Our starting design is an 81-residue minibinder that lays two of its helices, the second and the fourth, against a bacterial pyridoxamine 5'-phosphate oxidase N-terminal domain-containing protein. Every structure and binding effect here is computed rather than measured.

Here is the target: MSALREKVLDYLMARHSMTIASHGEEGVWAATVFYVHDGFRLYFLSAPTTRHSRNIAHDGRIAITIQEDCADWPEIKGIQAEGRAVEVSGAEESRARELYGEKYPVVGKIAQAPAFIVKALAKVRWYRFDPESLYFIDNSAGFGRREAVECFNPP

And here is the starting binder: SDDDEALDRSEEFRREIRQLAMILATDVEDYLAEHPGNAEGREVVRAIEAADANEWDYKHAKRVFEAFDDFFDFMERKRGR

A model of the two together, with the target as the first chain:
Amino acid sequence: MSALREKVLDYLMARHSMTIASHGEEGVWAATVFYVHDGFRLYFLSAPTTRHSRNIAHDGRIAITIQEDCADWPEIKGIQAEGRAVEVSGAEESRARELYGEKYPVVGKIAQAPAFIVKALAKVRWYRFDPESLYFIDNSAGFGRREAVECFNPP
Amino acid sequence: SDDDEALDRSEEFRREIRQLAMILATDVEDYLAEHPGNAEGREVVRAIEAADANEWDYKHAKRVFEAFDDFFDFMERKRGR
């Protein structure tokens, strides 16, 4: 495990939201979702009727960014990745929910949640993003430092 | 004490419910970016603001998730029509 891979995994753990760039018959769209990670695989939930979810159902090819707002180029840090998103169910949905519940606890306790919460959550779906390429940007280590990360490591 | 433990669980529960609402709100805010006048989405936002102002007590938390339910139902009707 390289120092770069560990640094990126630590960054993924510390951050909470990502921007998804998707495309479909309506054109391109950028939307923000909350995620969890399992290695470089990302999971998120959204209603299937959202524009990004409809785009993913049309064509799973997406890009994502995880970045901080900054005022100056030496502060630029984040992730750029492209890959594929897919709706998941069954055992993989259960794993996504478990990981999500570690970061967002009420999701992990859905069986004990009030009926009004269970009802609302029944209307969302679970998605997995598998990166095909991923770059970590960290200008604090030098100007223009954008490093490719090995992310093709299936379970 | 039992009272302290009950209060802690109540505060923890409210915090967890708020976090879930924020997660689900990203779908609503995404829709409102295209449709800023949408009544169902605006009601979700108003309900969340009211819940924040009232410490996410049971009444306001329930209202938020009922507004989400109405919004998601609206989205399904729009897509199915």
């Amino acid at each position: 495990m390289s120092a770069l891979r560990e640094k990126v995994l630590d960054y993924l753990m510390a951050r909470h939201s990502m921007t998804i760039a998707s495309h479909g018959e309506e054109g391109v769209w950028a939307a923000t979702v909350f995620y969890v990670h399992d290695g470089f695989r990302l999971y998120f939930l959204s209603a299937p009727t959202t524009r990004h979810s409809r785009n993913i159902a049309h064509d799973g090819r997406i890009a994502i960014t995880i970045q901080e707002d900054c005022a100056d180029w030496p502060e630029i840090k984040g992730i750029q990745a492209e890959g594929r998103a897919v709706e998941v169910s069954g055992a993989e949905e259960s794993r996504a929910r478990e990981l999500y519940g570690e970061k967002y606890p009420v999701v992990g306790k859905i069986a004990q949640a009030p009926a009004f919460i269970v009802k609302a959550l029944a209307k969302v779906r679970w998605y997995r993003f598998d990166p095909e390429s991923l770059y970590f940007i960290d200008n604090s280590a030098g100007f223009g430092r954008r490093e490719a990360v090995e992310c093709f490591n299936p379970p | 004490s039992d009272d302290d433990e009950a209060l802690d669980r109540s505060e923890e529960f409210r915090r967890e419910i708020r976090q879930l609402a924020m997660i689900l709100a990203t779908d609503v805010e995404d829709y409102l970016a295209e449709h800023p006048g949408n009544a169902e989405g605006r009601e979700v936002v108003r309900a969340i603001e009211a819940a924040d102002a009232n410490e996410w007590d049971y009444k306001h938390a329930k209202r938020v998730f009922e507004a989400f339910d109405d919004f998601f139902d609206f989205m399904e009707r729009k897509r199915g029509r």

The binder's helix 2 rests I17, L20, I23 and L24 on hydrophobic target residues, then makes polar contacts through D27, D30 and E34. Helix 4 runs from the target's F116 past K119 and K123 to T49.

We begin with L24I/F65L. The binder's L24 rests on the target's L121, and F65 on F116 and I117. For this variant, we'd expect binding to be much weaker than the starting design's. I24 loses L121, and the binder shifts, although L65 keeps its partners. Side-chain shape probably matters here, beyond hydrophobicity alone.

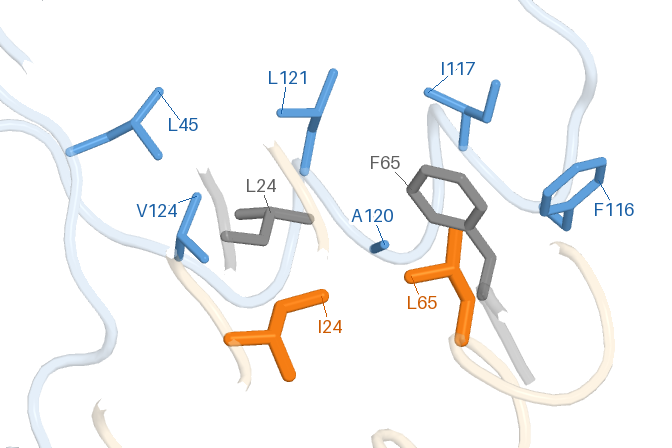
L24I/F65L near the target's F116, I117 and L121, with old side chains gray, new ones orange and target residues blue. Dashes in these pictures mark polar contacts in a single prediction; the text counts only contacts that most of the models share.

Next is Q19E/R79Y. Q19 lies against the target's Y104, and R79 against T49. Under these mutations, predicted affinity moves sharply upward, and we carry both forward. Both contacts remain, and Y79 also reaches the target's R54. A ring plausibly suits that arginine better than another positive charge does, though the mutations aren't separated here.

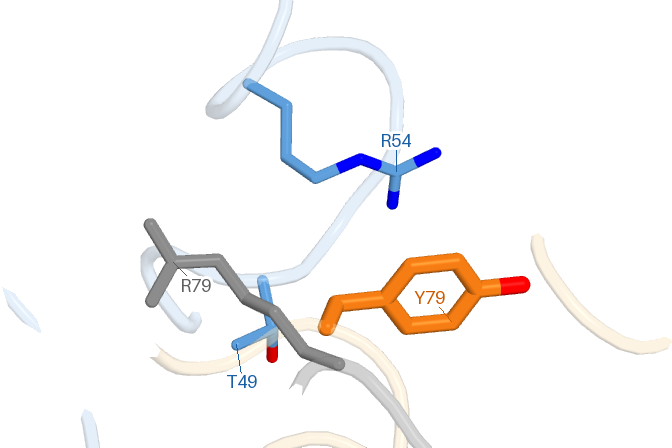
R79Y beside the target's T49 and R54.

In D27E/E76D, we change D27, which hydrogen-bonds to the target's S46 and A47 backbone, and E76, which grazes T49. The pair is predicted to leave the binder about as potent as the best design so far, which we retain. E27 makes the same hydrogen bonds, suggesting that a longer carboxylate fits too.

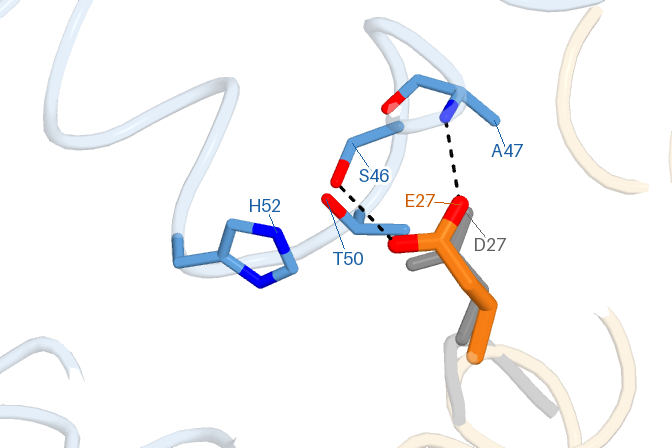
D27E among the target's S46, A47 and T50.

Now take K62G/M75Y, where K62 leans on the target's F116 and M75 on T49. The model reports greatly impaired binding. It can't place the binder reliably, so we have no contacts to read. Glycine may destabilize helix 4, or tyrosine may crowd the target's loop.

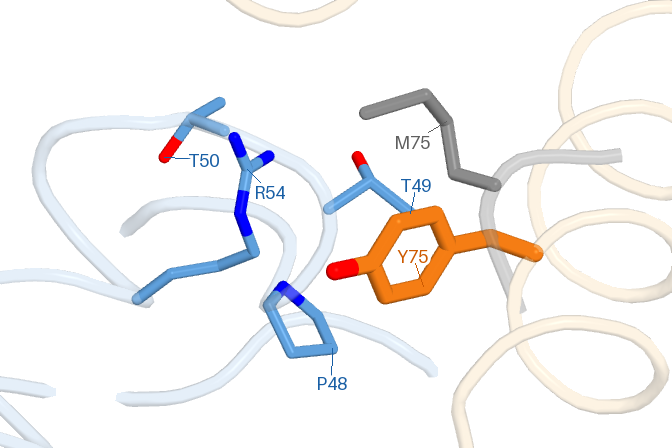
M75Y near the target's P48, T49 and T50.

The next step is E16M/A61M. E16 touches the target's P105 and V106 and forms a salt bridge with K109, while A61 just brushes F116. Modelled binding strength seems lower than for the best design so far. M16 contacts V106 and K109, and M61 reaches F116, but that packing perhaps fails to repay the lost charge pair.

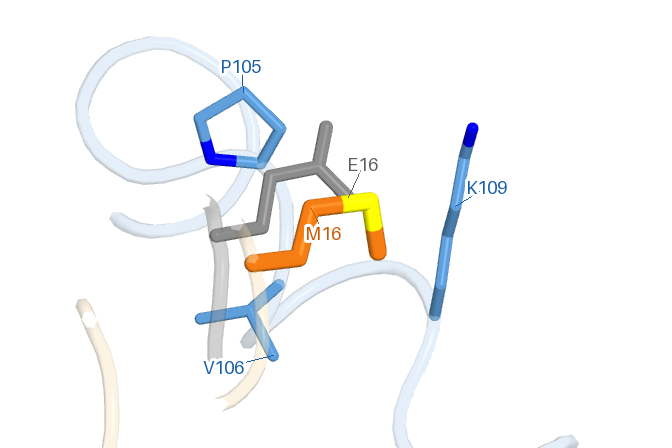
E16M beside the target's P105, V106 and K109.

Consider D30Y/E34M. Both acids sit against the target's W29, with D30 hydrogen-bonding to it and E34 also pairing with R51. We'd expect this variant to bind more weakly. Y30 switches to A31 and T32, hydrogen-bonding to the latter, and M34 keeps its neighbors without the salt bridge. The original polar links are probably worth more.

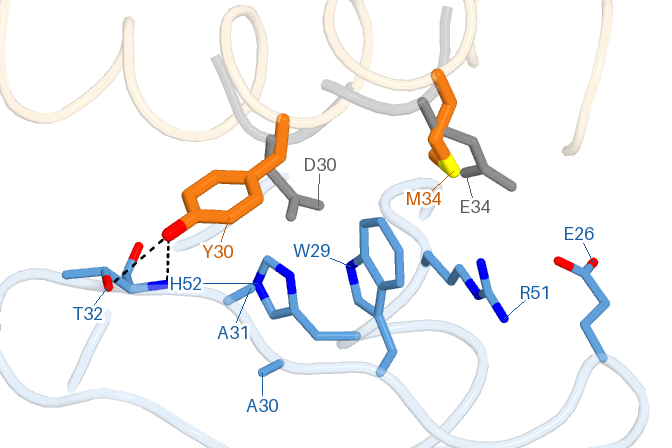
D30Y/E34M with the target's W29, T32 and R51.

Then comes I23M/A61V/G80T. I23 nestles among the target's F34, L45 and Y104, while A61 and G80 skim F116 and T49, respectively. Computed affinity hardly moves, so we leave these behind. M23 loses L45, V61 settles against F116, and T80 stays peripheral. Small gains and losses may cancel.

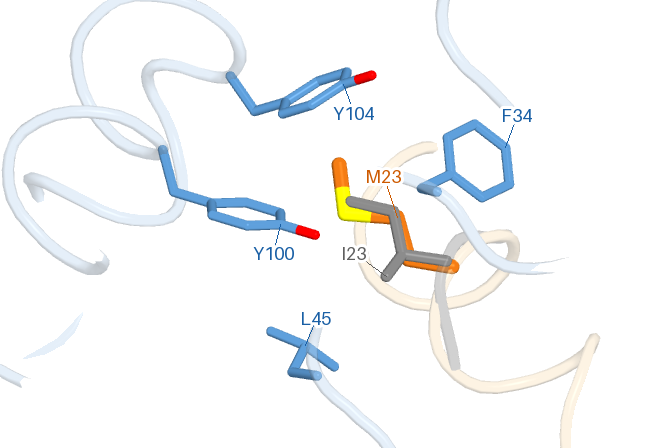
I23M among the target's F34, L45 and Y104.

With M22V/K62M, we replace M22, at the edge of the target's F34, and K62, on F116. The model suggests an equally potent binder, and we keep neither mutation. V22 meets F34 and M62 holds F116, so the lysine's charge appears dispensable for that contact.

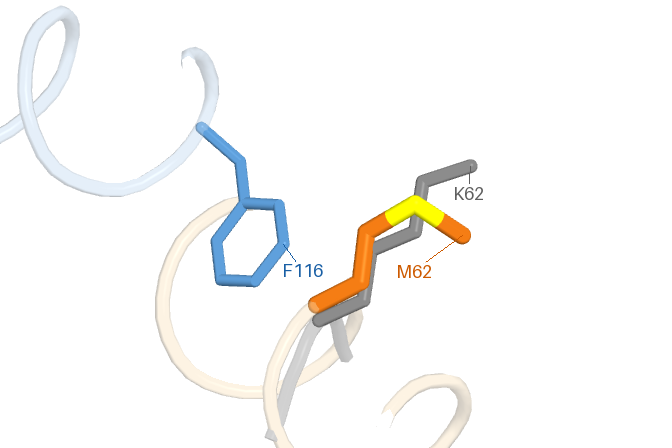
K62M beside the target's F116.

Our next step, D27I/F65V, alters the aspartate bonded to the target's S46 and A47 and the ring covering F116 and I117. The model's output is severely impaired binding. I27 still touches S46 and T50, but its side chain can't hydrogen-bond, and V65 offers its partners less surface. Either could be costly.

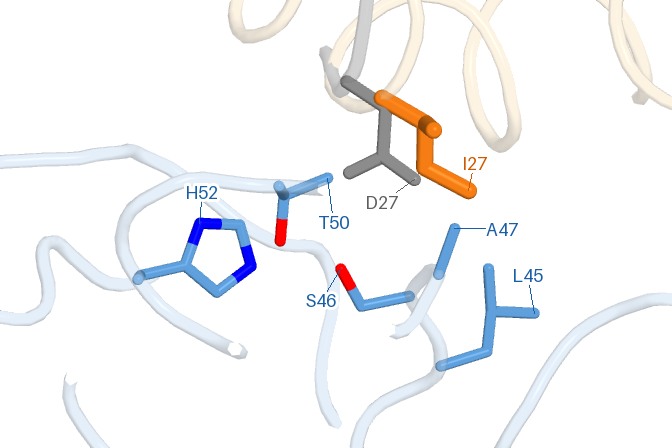
D27I among the target's S46, A47 and T50.

Now we try L20A/D69H. L20 contacts the target's V106 and L121, and D69 forms salt bridges with K119 and K123. Predicted binding strength comes out higher, making this the best design so far. A20 keeps only V106, and H69 touches both lysines without salt bridges. Those losses don't explain a gain, but the binder's L7 and A61 now meet the target's F116, and F65 meets A120. Perhaps less bulk lets the helices settle.

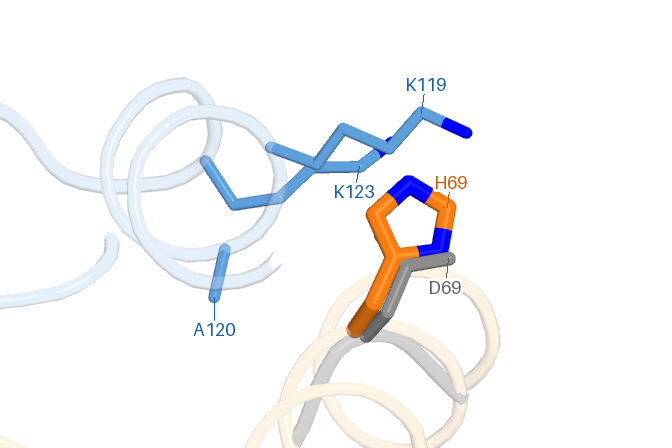
D69H near the target's K119, A120 and K123.

From there, E19Q/H69D restores two starting residues. E19 only skirts the target's K103, Y104 and P105, while H69 lies on K119 and K123. We'd expect binding on par with the best design so far, which stands. Q19 engages Y104 and D69 regains both salt bridges, while the binder's E76 loses its own to K123, possibly an even trade.

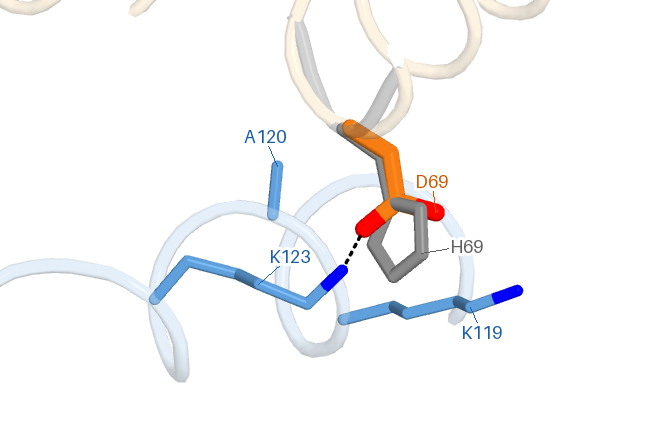
H69D beside the target's K119 and K123.

In E16W/D30Y, the outgoing E16 touches the target's P105, and D30 hydrogen-bonds to W29. Under this pair, computed affinity drops steeply. W16 spreads across V106, K109, A113 and I117, and Y30 again turns to A31 and T32. Meanwhile, the binder's I23 loses Y104 and T26 loses F34, so the large rings may disturb the seating of helix 2.

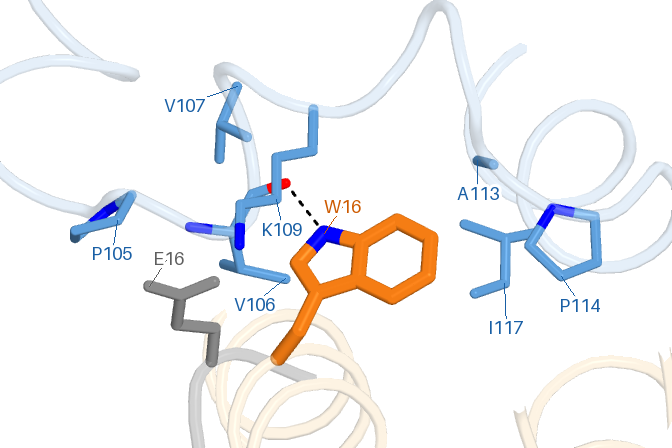
E16W with the target's V106, K109, A113 and I117.

Next, I17V/E19Q/H69D repeats the two reversions, near the target's Y104 and lysine pair, and trims I17, which touches P114 and I117. This is predicted to leave the binder about equally potent, so nothing carries forward. Q19 and D69 recover their contacts, and V17 retains I117. The extra methyl group of isoleucine seems unnecessary.

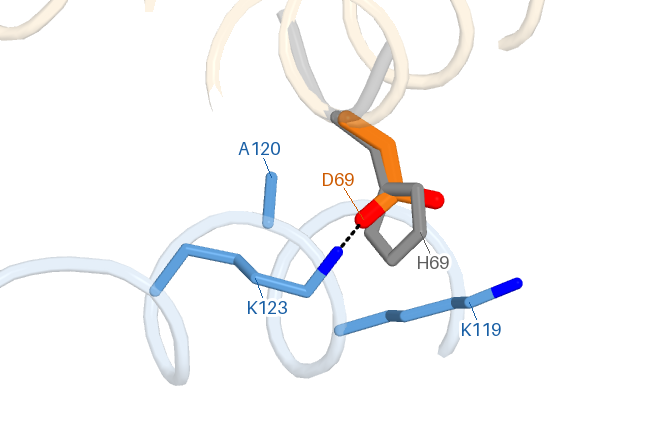
H69D with the target's K119, A120 and K123.

We turn to I17M/T26L/E76Q. I17 rests on the target's P114 and I117, T26 on F34, and E76 pairs with K123. The model gives strongly impaired binding. M17 keeps only I117, L26 adds V33, and Q76 gives up the salt bridge. That loss may contribute, as may the binder's L7 and A61 leaving F116.

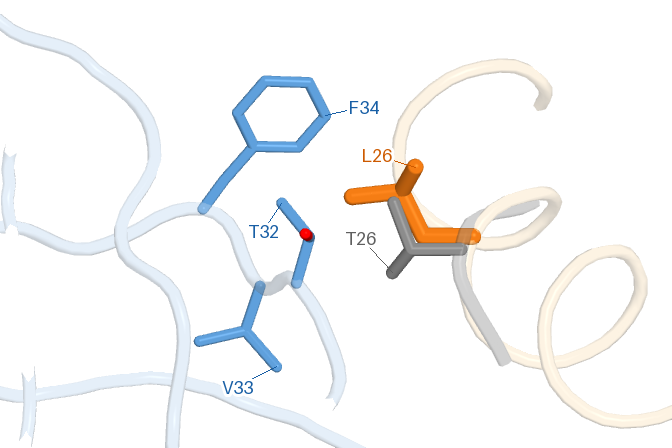
T26L beside the target's T32, V33 and F34.

With D30K/E34Q, we revisit the acids that hold the target's W29 and R51. Modelled binding strength seems far lower than for the best design so far. No dependable binding arrangement emerges. Removing two negative charges and adding a positive one near R51 is plausibly unfavorable.

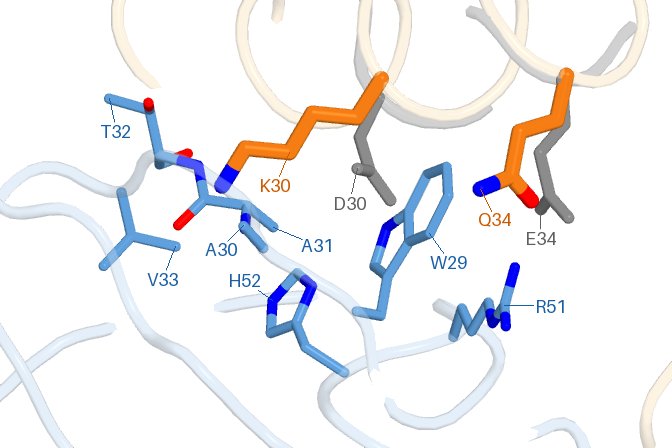
D30K/E34Q laid onto the earlier design's pose, near the target's W29 and R51.

Now consider D8F/I17V/E19Q. D8, in helix 1, has no steady partner, I17 touches the target's P114 and I117, and E19 hovers by Y104. We'd expect stronger binding from this variant, and we carry all three mutations forward. F8 lands on F116, V17 keeps I117, Q19 meets Y104, and the binder's D4 reaches P114. The new aromatic contact is the likeliest cause, since the other two mutations made little difference alongside H69D, but D8F is never tested alone.

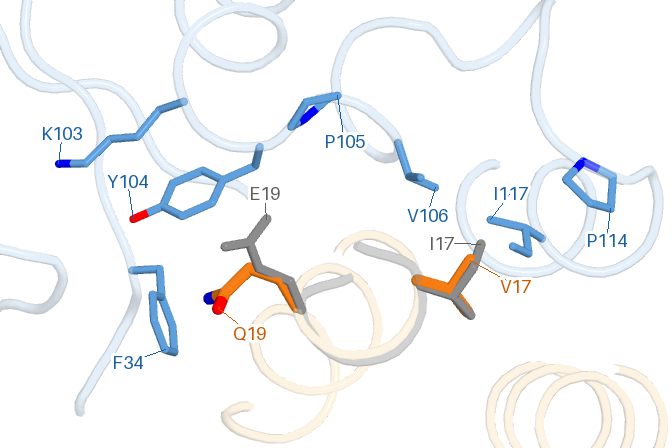
I17V/E19Q near the target's Y104, P114 and I117.

On that background we make V17Y/L24K, where V17 contacts the target's I117 and L24 contacts L121. The pair is predicted to render the binder far less potent. Its placement becomes uncertain. Tyrosine may be too large, and lysine would probably bury a charge among hydrophobic residues.

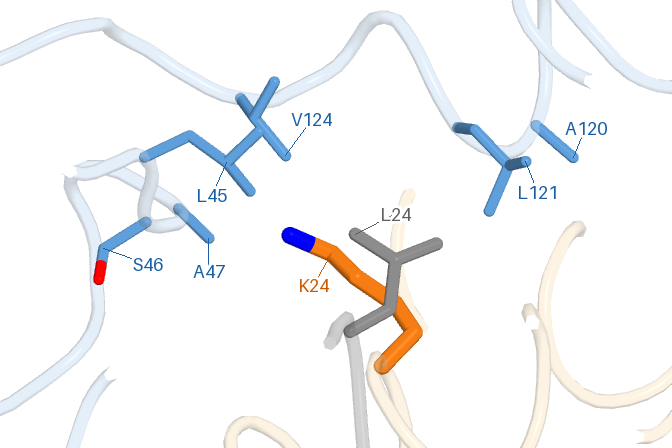
L24K among the target's L45, L121 and V124.

In I23F/D27T, we replace I23, which lies on the target's F34, L45 and Y104, and D27, bonded to S46 and A47. The model returns greatly impaired binding. F23 loses L45, and T27 touches only T50, with both hydrogen bonds gone. Threonine is probably too short, and the ring may fit poorly.

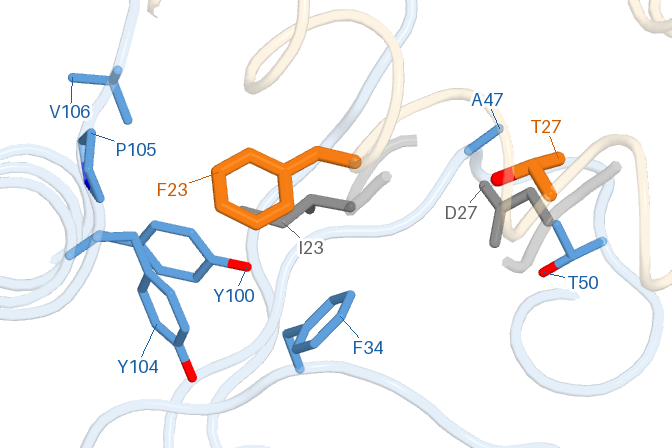
I23F/D27T with the target's F34, T50 and Y104.

The best design overall therefore carries D8F/I17V/L20A/D69H/R79Y, with glutamine back at position 19. It is predicted to bind far better than the start, through a confidently modelled interface.

Here is its sequence: SDDDEALFRSEEFRREVRQAAMILATDVEDYLAEHPGNAEGREVVRAIEAADANEWDYKHAKRVFEAFHDFFDFMERKYGR

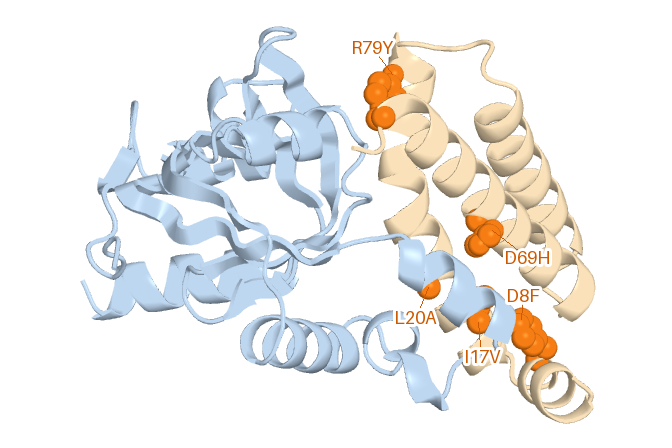
The final complex, with the target pale blue, the binder pale orange and side chains that differ from the start as orange spheres.

So what does this target want? The predictions favor a carboxylate at binder position 27, aspartate or glutamate, for the target's S46 and A47, and acids at 30 and 34 for its W29 and R51. On the hydrophobic face of helix 2, they favor modest side chains: valine or isoleucine at 17, alanine at 20, isoleucine or methionine at 23, and leucine at 24. Aromatic rings fare well at 8 and 65, around the target's F116, and at 79, beside its R54. Acids at 73 and 76 complement the target's K123, while binder positions 19 and 69 look more tolerant.

The predictions disfavor variants that strip the acids from 27, 30 or 34, put large rings at 16, 17, 23 or 30, shrink F65, or introduce lysine at 24 or glycine at 62. Because these mutations come in groups, each single-position preference remains an inference.